# Nanobody design review: dynein light chain roadblock

Target, dynein light chain roadblock from Percomorphaceae: MAEVEETLKRIQAQKGVQGLIIVNSDGIPIRSTLDNTSTVHYAGLIHQLVMKARSTIRDIDPLNDLTFLRLRSKKNEIMIAPDKDYFMIVIQNPSD

Starting nanobody, numbered sequentially rather than by an antibody scheme: QVQLVESGGGLVQAGGSLRLSCAASGRTFSIKAMGWFRQAPGKEREIVGAIIIIFDLTYYADSVRGRVTISRDYAQNTVYLQMNSLKPEDTAVYYCAALGRFLIEGLLNPAEYDYWGQGTQVTVSS

Backbone model:
């Protein structure tokens, strides 16, 4: 537990990283570098988006699976990497 | 399925620099993270640093923070460990390892890594 929190803090300290959230398969945040309100907001919205994206990929090709989702917006970039039991959300400055 | 080959080890004087390379081949698209570990004689293997590939995010152990940098060459599937201001206590066999699943909790734990290189010796003389 303390090792995971320390690891997240060190990764968060990297230039351009605004936030890191780890979410379980039910959409419940397990770890976050953000305040509670932002964490719950991101986790809930991103969980629904990931579920839809996974179903879309599988509807196109039932033998396929979602591995990465990137959202680029005016103010930031949100990257999501699902793994069977969890997915990680990284919010960072826009990259070029 | 994935093969890792380290290179760039050798003898260097204290205060010097060395760049290690870890070339990956095989099913490299399955690699989610790469770790650099080291093992000195009579000691357990310890994390030096790691990179979460898809996010391009890095972690460094306290003992080397500020002195090492992990970078990658996407075209050649190679990860580098740049080590500066080397000290005699940095003497060890350095291993690269690859993790095929996304797991922050396991990033620092050698037991969680799926693939390992053969190791390359780094010796820092005083």

All structures and binding effects here are computed predictions, and none has been tested by experiment.

1. The first step changes the binder by Lys32His + Ile54Phe. Lys32 in CDR1 only grazes target Pro82, while Ile54 in CDR2 packs against target Phe68. The calculation strongly disfavors the pair, and the starting sequence remains the working design. No reliable pose emerges. A rigid ring may fit poorly beside target Phe68, but the lost lysine charge could also matter.

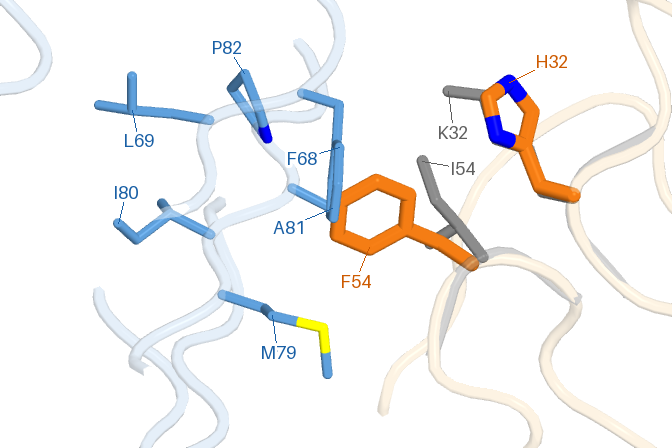
Lys32His + Ile54Phe overlaid on the earlier pose near target Phe68 and Pro82, with old side chains gray, new ones orange and target residues blue. Throughout, dashed lines are the polar contacts of just the one model drawn; the text goes by what most predictions agree on, which may be fewer bonds.

2. Phe55Leu + Thr58Trp alters CDR2. Phe55 lies on a hydrophobic patch formed by target Phe68, Met79, Ala81, Met88 and Val90, and Thr58 hydrogen-bonds to target Gln14 through backbone and side chain. The variant underperforms in silico and is dropped. Leu55 no longer reaches target Phe68 or Met79, and Trp58 trades the side-chain hydrogen bond for packing. Either loss could outweigh the new contacts of binder Leu103 with target Tyr86 and binder Ile104 with target Thr7.

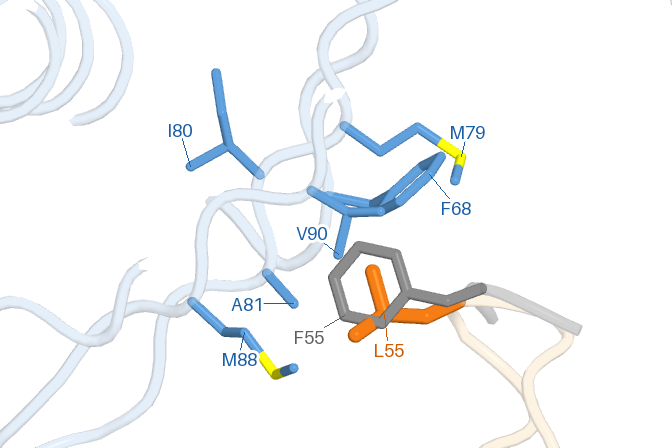
Phe55Leu among target Phe68, Met79, Ala81, Met88 and Val90.

3. Phe55Tyr + Glu105His adds a hydroxyl to the ring on that patch and replaces a CDR3 glutamate that rests against target Val4. The result is a large predicted loss, so neither change is kept. The model cannot place this binder with confidence. Burying a hydroxyl among nonpolar side chains is a plausible cost, though His105 may contribute.

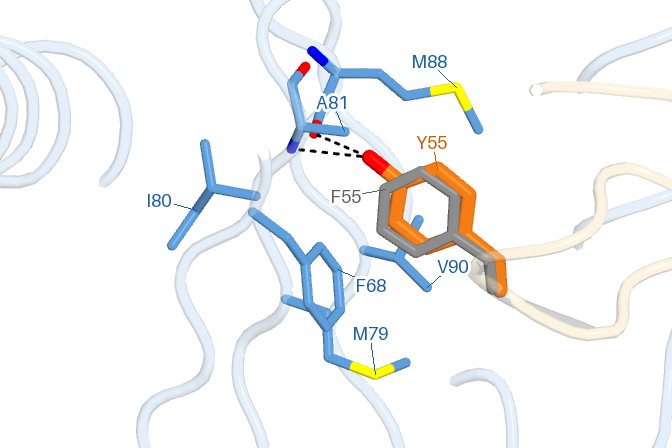
Phe55Tyr beside target Phe68, Met79, Met88 and Val90.

4. Ile104Glu + Leu108Arg puts charges into CDR3, where Ile104 packs against target Leu8, Ile22 and Met88, and Leu108 brushes target Thr7. This variant is predicted to bind far more weakly and is set aside. Its placement is uncertain. Glu104 is the likelier problem, since a carboxylate would give up water to sit among hydrophobic residues.

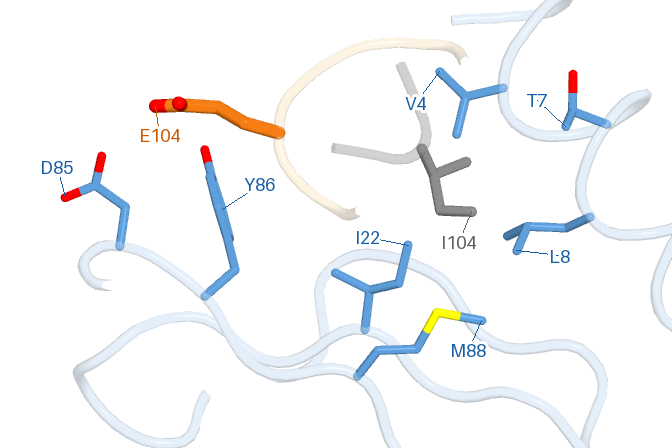
Ile104Glu overlaid on the earlier pose near target Leu8, Ile22 and Met88.

5. Phe55Tyr + Leu57Thr changes the ring on the hydrophobic patch and a nearby leucine that contacts target Ile11, Gln14 and Val90. The pair is expected to reduce affinity sharply and is discarded. No dependable complex is modeled. Both changes bring hydroxyls to a mostly nonpolar surface, and the shorter threonine may also leave a gap.

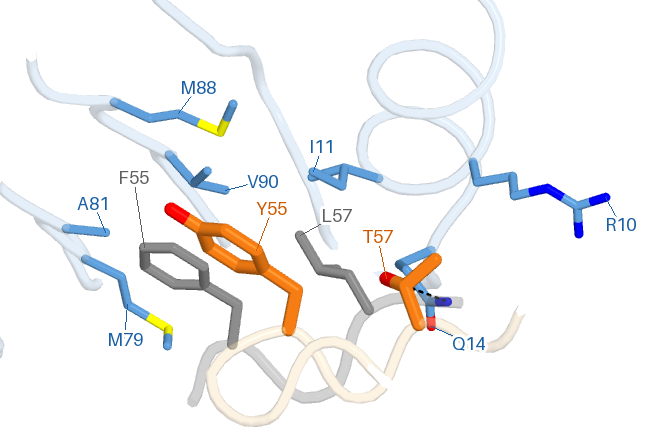
Phe55Tyr + Leu57Thr near target Ile11, Gln14, Met88 and Val90.

6. In Ile54Trp + Tyr59Thr, one CDR2 side chain grows and another shrinks. Ile54 touches target Phe68, and Tyr59 lies against Thr7 and Arg10 of a target helix. The variant underperforms badly in silico and is not kept. With no trustworthy pose, crowding by tryptophan and loss of the tyrosine's broad packing face are both possible causes.

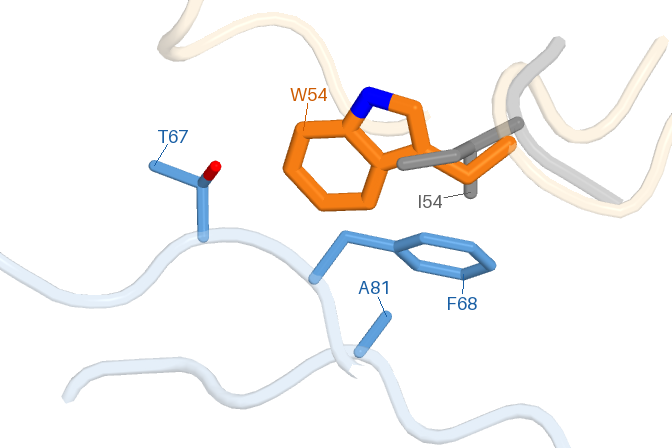
Ile54Trp beside target Thr67, Phe68 and Ala81.

7. Phe55Tyr + Phe102Arg combines the tyrosine on the hydrophobic patch with a CDR3 change. Phe102 packs against target Asp83 and hydrogen-bonds to it through the backbone. The calculation heavily disfavors this step, leaving the working design unchanged. The binding mode is unresolved, so there is no evidence that arginine pairs with the aspartate. Tyr55 has now accompanied a large predicted loss with three different partners, which casts suspicion on its hydroxyl.

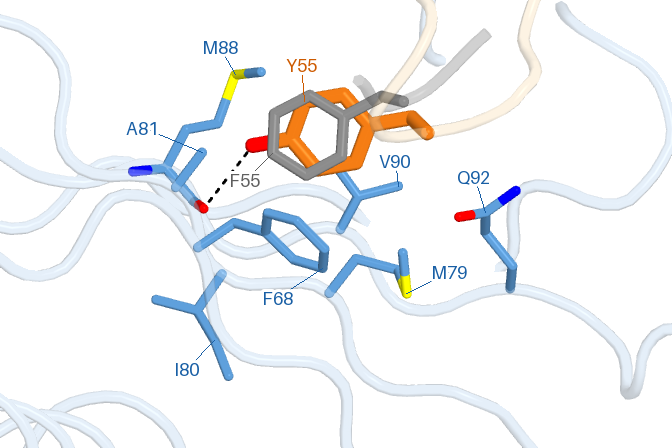
Phe55Tyr with target Phe68, Met79, Met88, Val90 and Gln92.

8. Tyr59His + Phe102His replaces the rings that meet target Thr7 and Arg10 on one side and target Asp83 on the other. A steep predicted loss follows, and the pair is dropped. No convincing pose is found. Histidine is smaller and more polar than either original residue, so it may pack less well at either site.

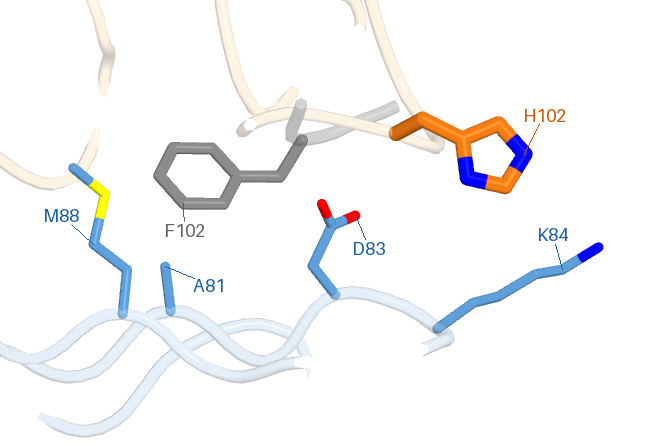
Phe102His near target Ala81, Asp83, Lys84 and Met88.

9. Leu57Thr + Leu108Lys removes the leucine against target Ile11, Gln14 and Val90, along with the one that skims target Thr7. The variant is predicted to bind much more weakly and is not retained. It has no well-defined pose. Leu57 has the more substantial contacts, so its loss is the more natural explanation, although Thr57 is never tested alone.

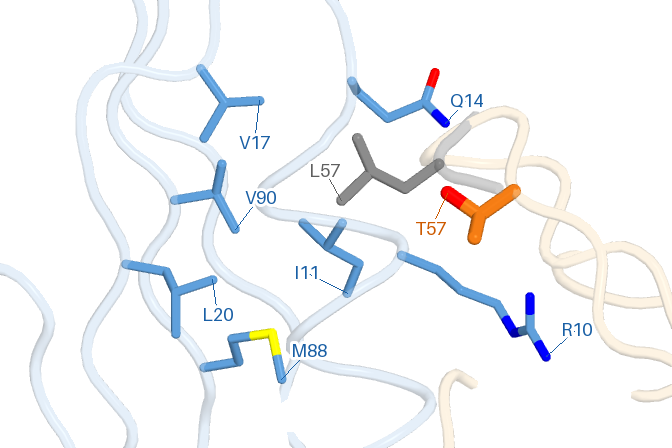
Leu57Thr among target Ile11, Gln14, Val17 and Val90.

10. Phe102Tyr + Glu105Arg adds a hydroxyl to the ring on target Asp83 and reverses the charge next to target Val4. These changes are expected to reduce affinity greatly, and both are discarded. The model offers no secure placement, leaving it unclear whether the more polar ring or the charge reversal is responsible.

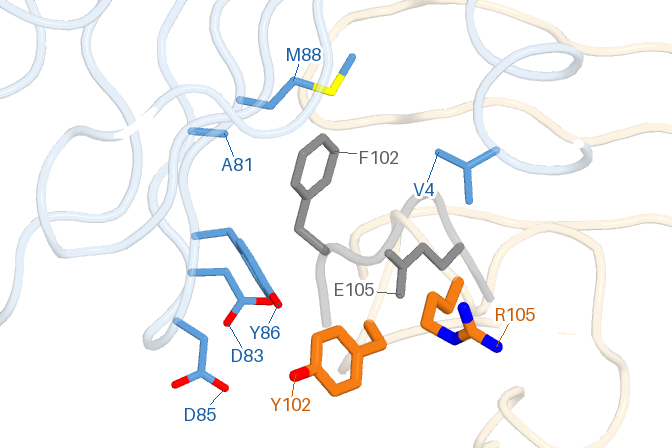
Phe102Tyr + Glu105Arg overlaid on the earlier pose near target Val4, Asp83 and Tyr86.

11. Phe55Asn + Leu107Arg replaces the ring on the hydrophobic patch and a CDR3 leucine in light contact with target Thr7 and Ile11. The variant falls far behind in silico and is set aside. No credible pose results. A small polar amide is probably a poor cover for that patch, in keeping with the other changes at position 55, though Arg107 may add a penalty.

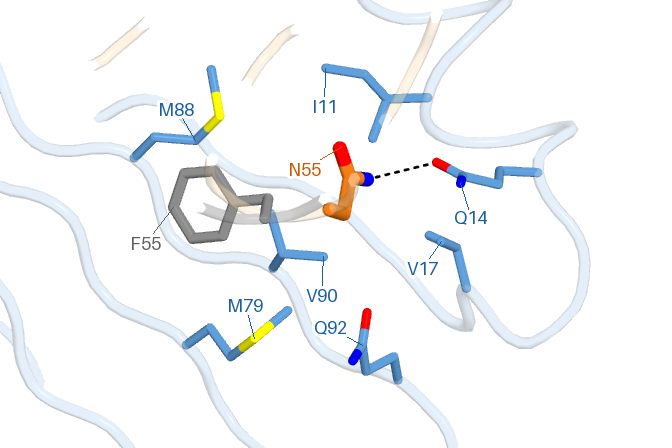
Phe55Asn near target Met79, Met88, Val90 and Gln92.

12. Gly100Leu + Phe102Leu places two leucines in CDR3. Gly100 has no lasting target contact, while Phe102 packs and hydrogen-bonds at target Asp83. The pair outperforms the starting sequence in silico and becomes the working design. Leu102 keeps both interactions and adds packing on target Ala81, and Leu100 just reaches target Asp83. Leucine may fit better than a ring while staying nonpolar, unlike arginine, histidine or tyrosine. Replacing glycine could also steady the loop.

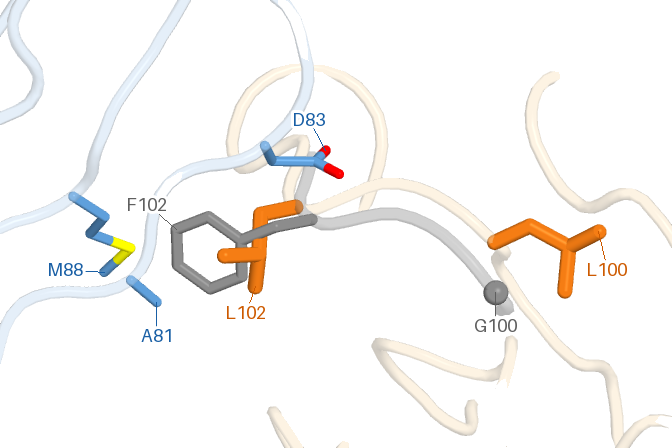
Gly100Leu + Phe102Leu beside target Ala81, Asp83 and Met88.

13. Ile54Phe + Leu107Met comes next. In the working design, Ile54 packs against target Phe68 and Ala81, and Leu107 grazes target Thr7 and Ile11. The step gives a predicted loss and is not carried forward. Both new residues keep the same partners, and binder Ile104 gains contact with target Thr7, so the contacts do not explain the decline.

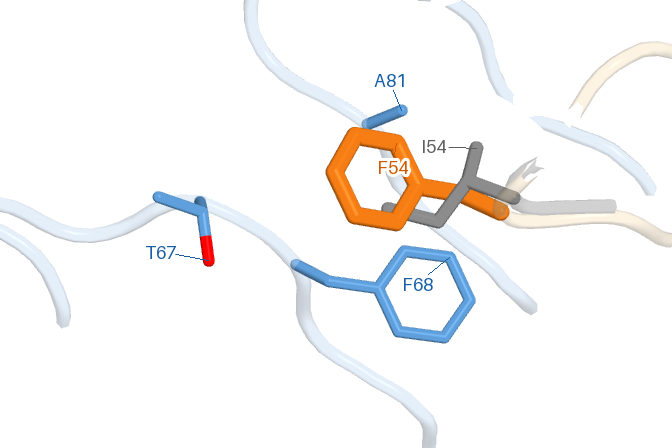
Ile54Phe next to target Thr67, Phe68 and Ala81.

14. Thr58Pro + Pro110Ala introduces a proline in CDR2 and removes one from CDR3. Thr58 hydrogen-bonds to target Gln14, whereas Pro110 makes no persistent target contact. The variant is predicted to bind more weakly and is dropped. Pro58 retains only the backbone hydrogen bond, and Ala110 stays off the target. The missing threonine hydroxyl or a looser CDR3 could be responsible.

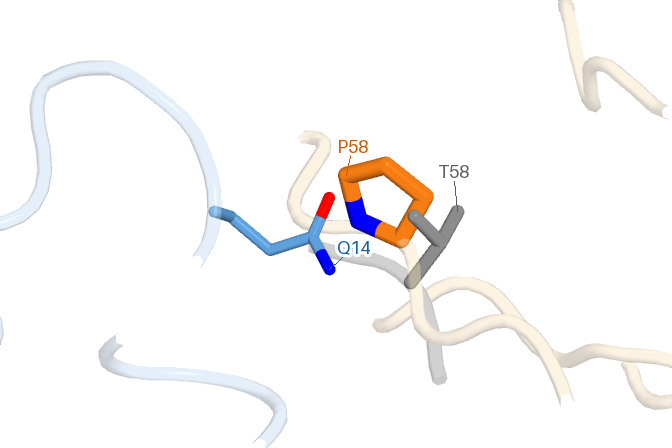
Thr58Pro beside target Gln14.

15. Ala33Ile + Thr58Pro again replaces the threonine bonded to target Gln14, this time with a change at a CDR1 alanine that has no regular target contact. The calculation favors this pair, and it becomes the working design. Pro58 packs against target Gln14 without hydrogen bonding, Ile33 stays off the target, and binder Arg101 gains packing on target Asp83. The threonine's hydrogen bonds therefore seem dispensable. The contrast with step 14 suggests that the partner change matters, perhaps because Ile33 supports the loops or Ala110 loosens one.

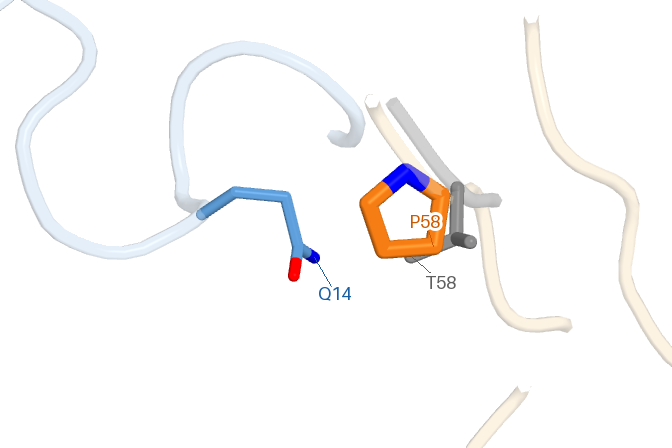
Thr58Pro and target Gln14.

16. Ile54Phe + Asp56Gly changes the CDR2 residue on target Phe68 and an aspartate with no sustained target contact. The pair is expected to reduce affinity substantially, and the working design stands. Phe54 still meets target Phe68, Gly56 makes no stable contact, and binder Leu102 picks up target Ala81. These contacts do not account for the loss, but glycine may make the loop that presents Phe55 too flexible.

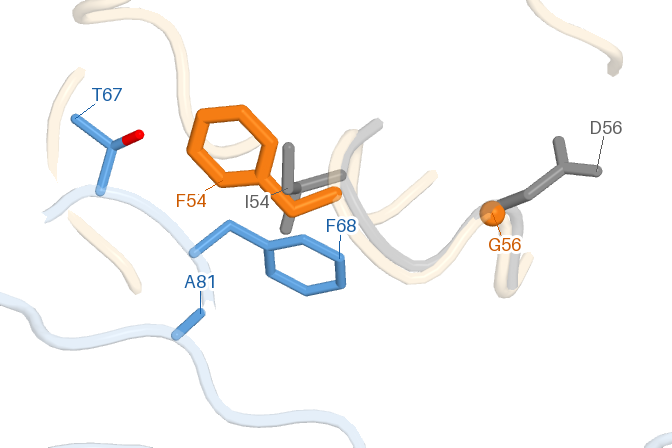
Ile54Phe near target Thr67, Phe68 and Ala81.

17. Phe29Tyr + Ile52Leu makes two conservative changes. Phe29 in CDR1 has no consistent target contact, and Ile52 in CDR2 only skims target Ile11 and Met88. This is a predicted gain, and the variant becomes the working design. Leu52 now packs against both target residues, while Tyr29 remains off the interface. Moving the side-chain branch outward probably fills the space better, though an indirect effect of Tyr29 cannot be excluded.

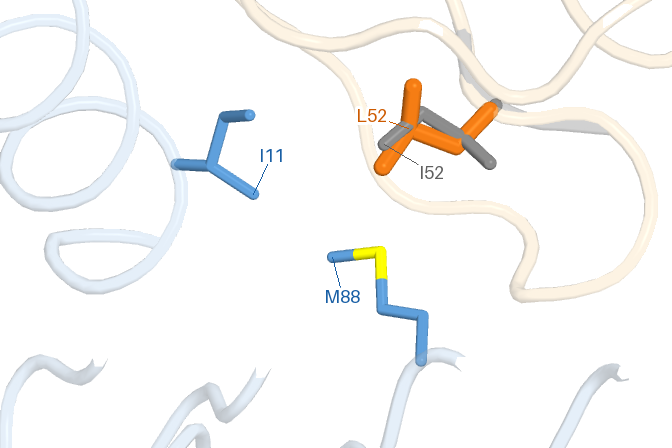
Ile52Leu with target Ile11 and Met88.

18. Ile54Phe + Leu100Ala enlarges the residue on target Phe68 and trims the one that brushes target Asp83. The variant underperforms in silico and is not kept. Both positions retain their contacts, and binder Lys32 even gains a salt bridge to target Asp83, so the cause is not evident at the interface. Phe54 may be a subtly poor fit, or Leu100 may help support CDR3.

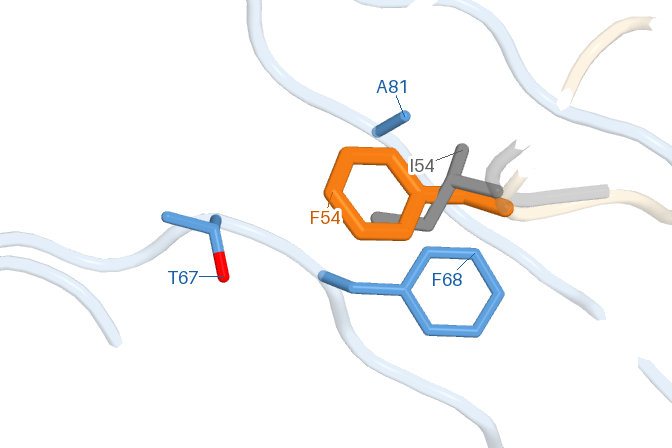
Ile54Phe alongside target Thr67, Phe68 and Ala81.

The best design comes from step 17 and carries Phe29Tyr + Ala33Ile + Ile52Leu + Thr58Pro + Gly100Leu + Phe102Leu. It far outperforms the starting nanobody in silico, and its interface is modeled with confidence.

Final sequence: QVQLVESGGGLVQAGGSLRLSCAASGRTYSIKIMGWFRQAPGKEREIVGAILIIFDLPYYADSVRGRVTISRDYAQNTVYLQMNSLKPEDTAVYYCAALLRLLIEGLLNPAEYDYWGQGTQVTVSS

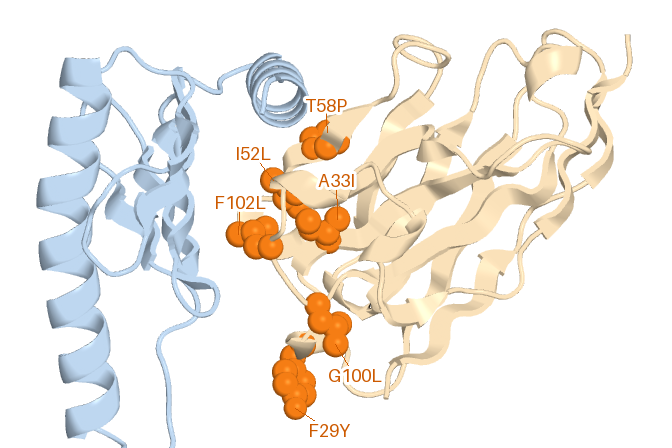
The final complex, with the target pale blue, the binder pale orange and side chains that differ from the start as orange spheres.

The predictions favor a binder that covers this target's hydrophobic strand and helix surfaces with well-fitted nonpolar side chains. Binder Phe55 spans target Phe68, Met79, Ala81, Met88 and Val90, with binder Ile54 also on target Phe68. Leucine suits binder position 52, against target Ile11 and Met88, and position 57, against target Ile11, Val17 and Val90. Binder Ile104 covers target Leu8, Ile22 and Met88, and binder Leu102 combines packing on target Asp83 and Met88 with backbone hydrogen bonds to target Asp83 and Tyr86.

Charge belongs at the edges of the modeled interface. Binder Asp62 forms a salt bridge with target Arg10, which also hydrogen-bonds to binder Tyr59 as that ring packs along the helix. Binder Arg101 pairs with target Asp83, although it lies near the like charge of target Lys84. Target Gln14 can be met by packing alone, as with binder Pro58.

The calculations argue against polar or charged replacements at binder positions 55, 57, 102 and 104, smaller side chains at 55 or 59, and aromatic rings at 54. Every change was made in a pair, so these preferences are inferences, best supported at positions 54 and 55, where predicted losses recur with many different partners.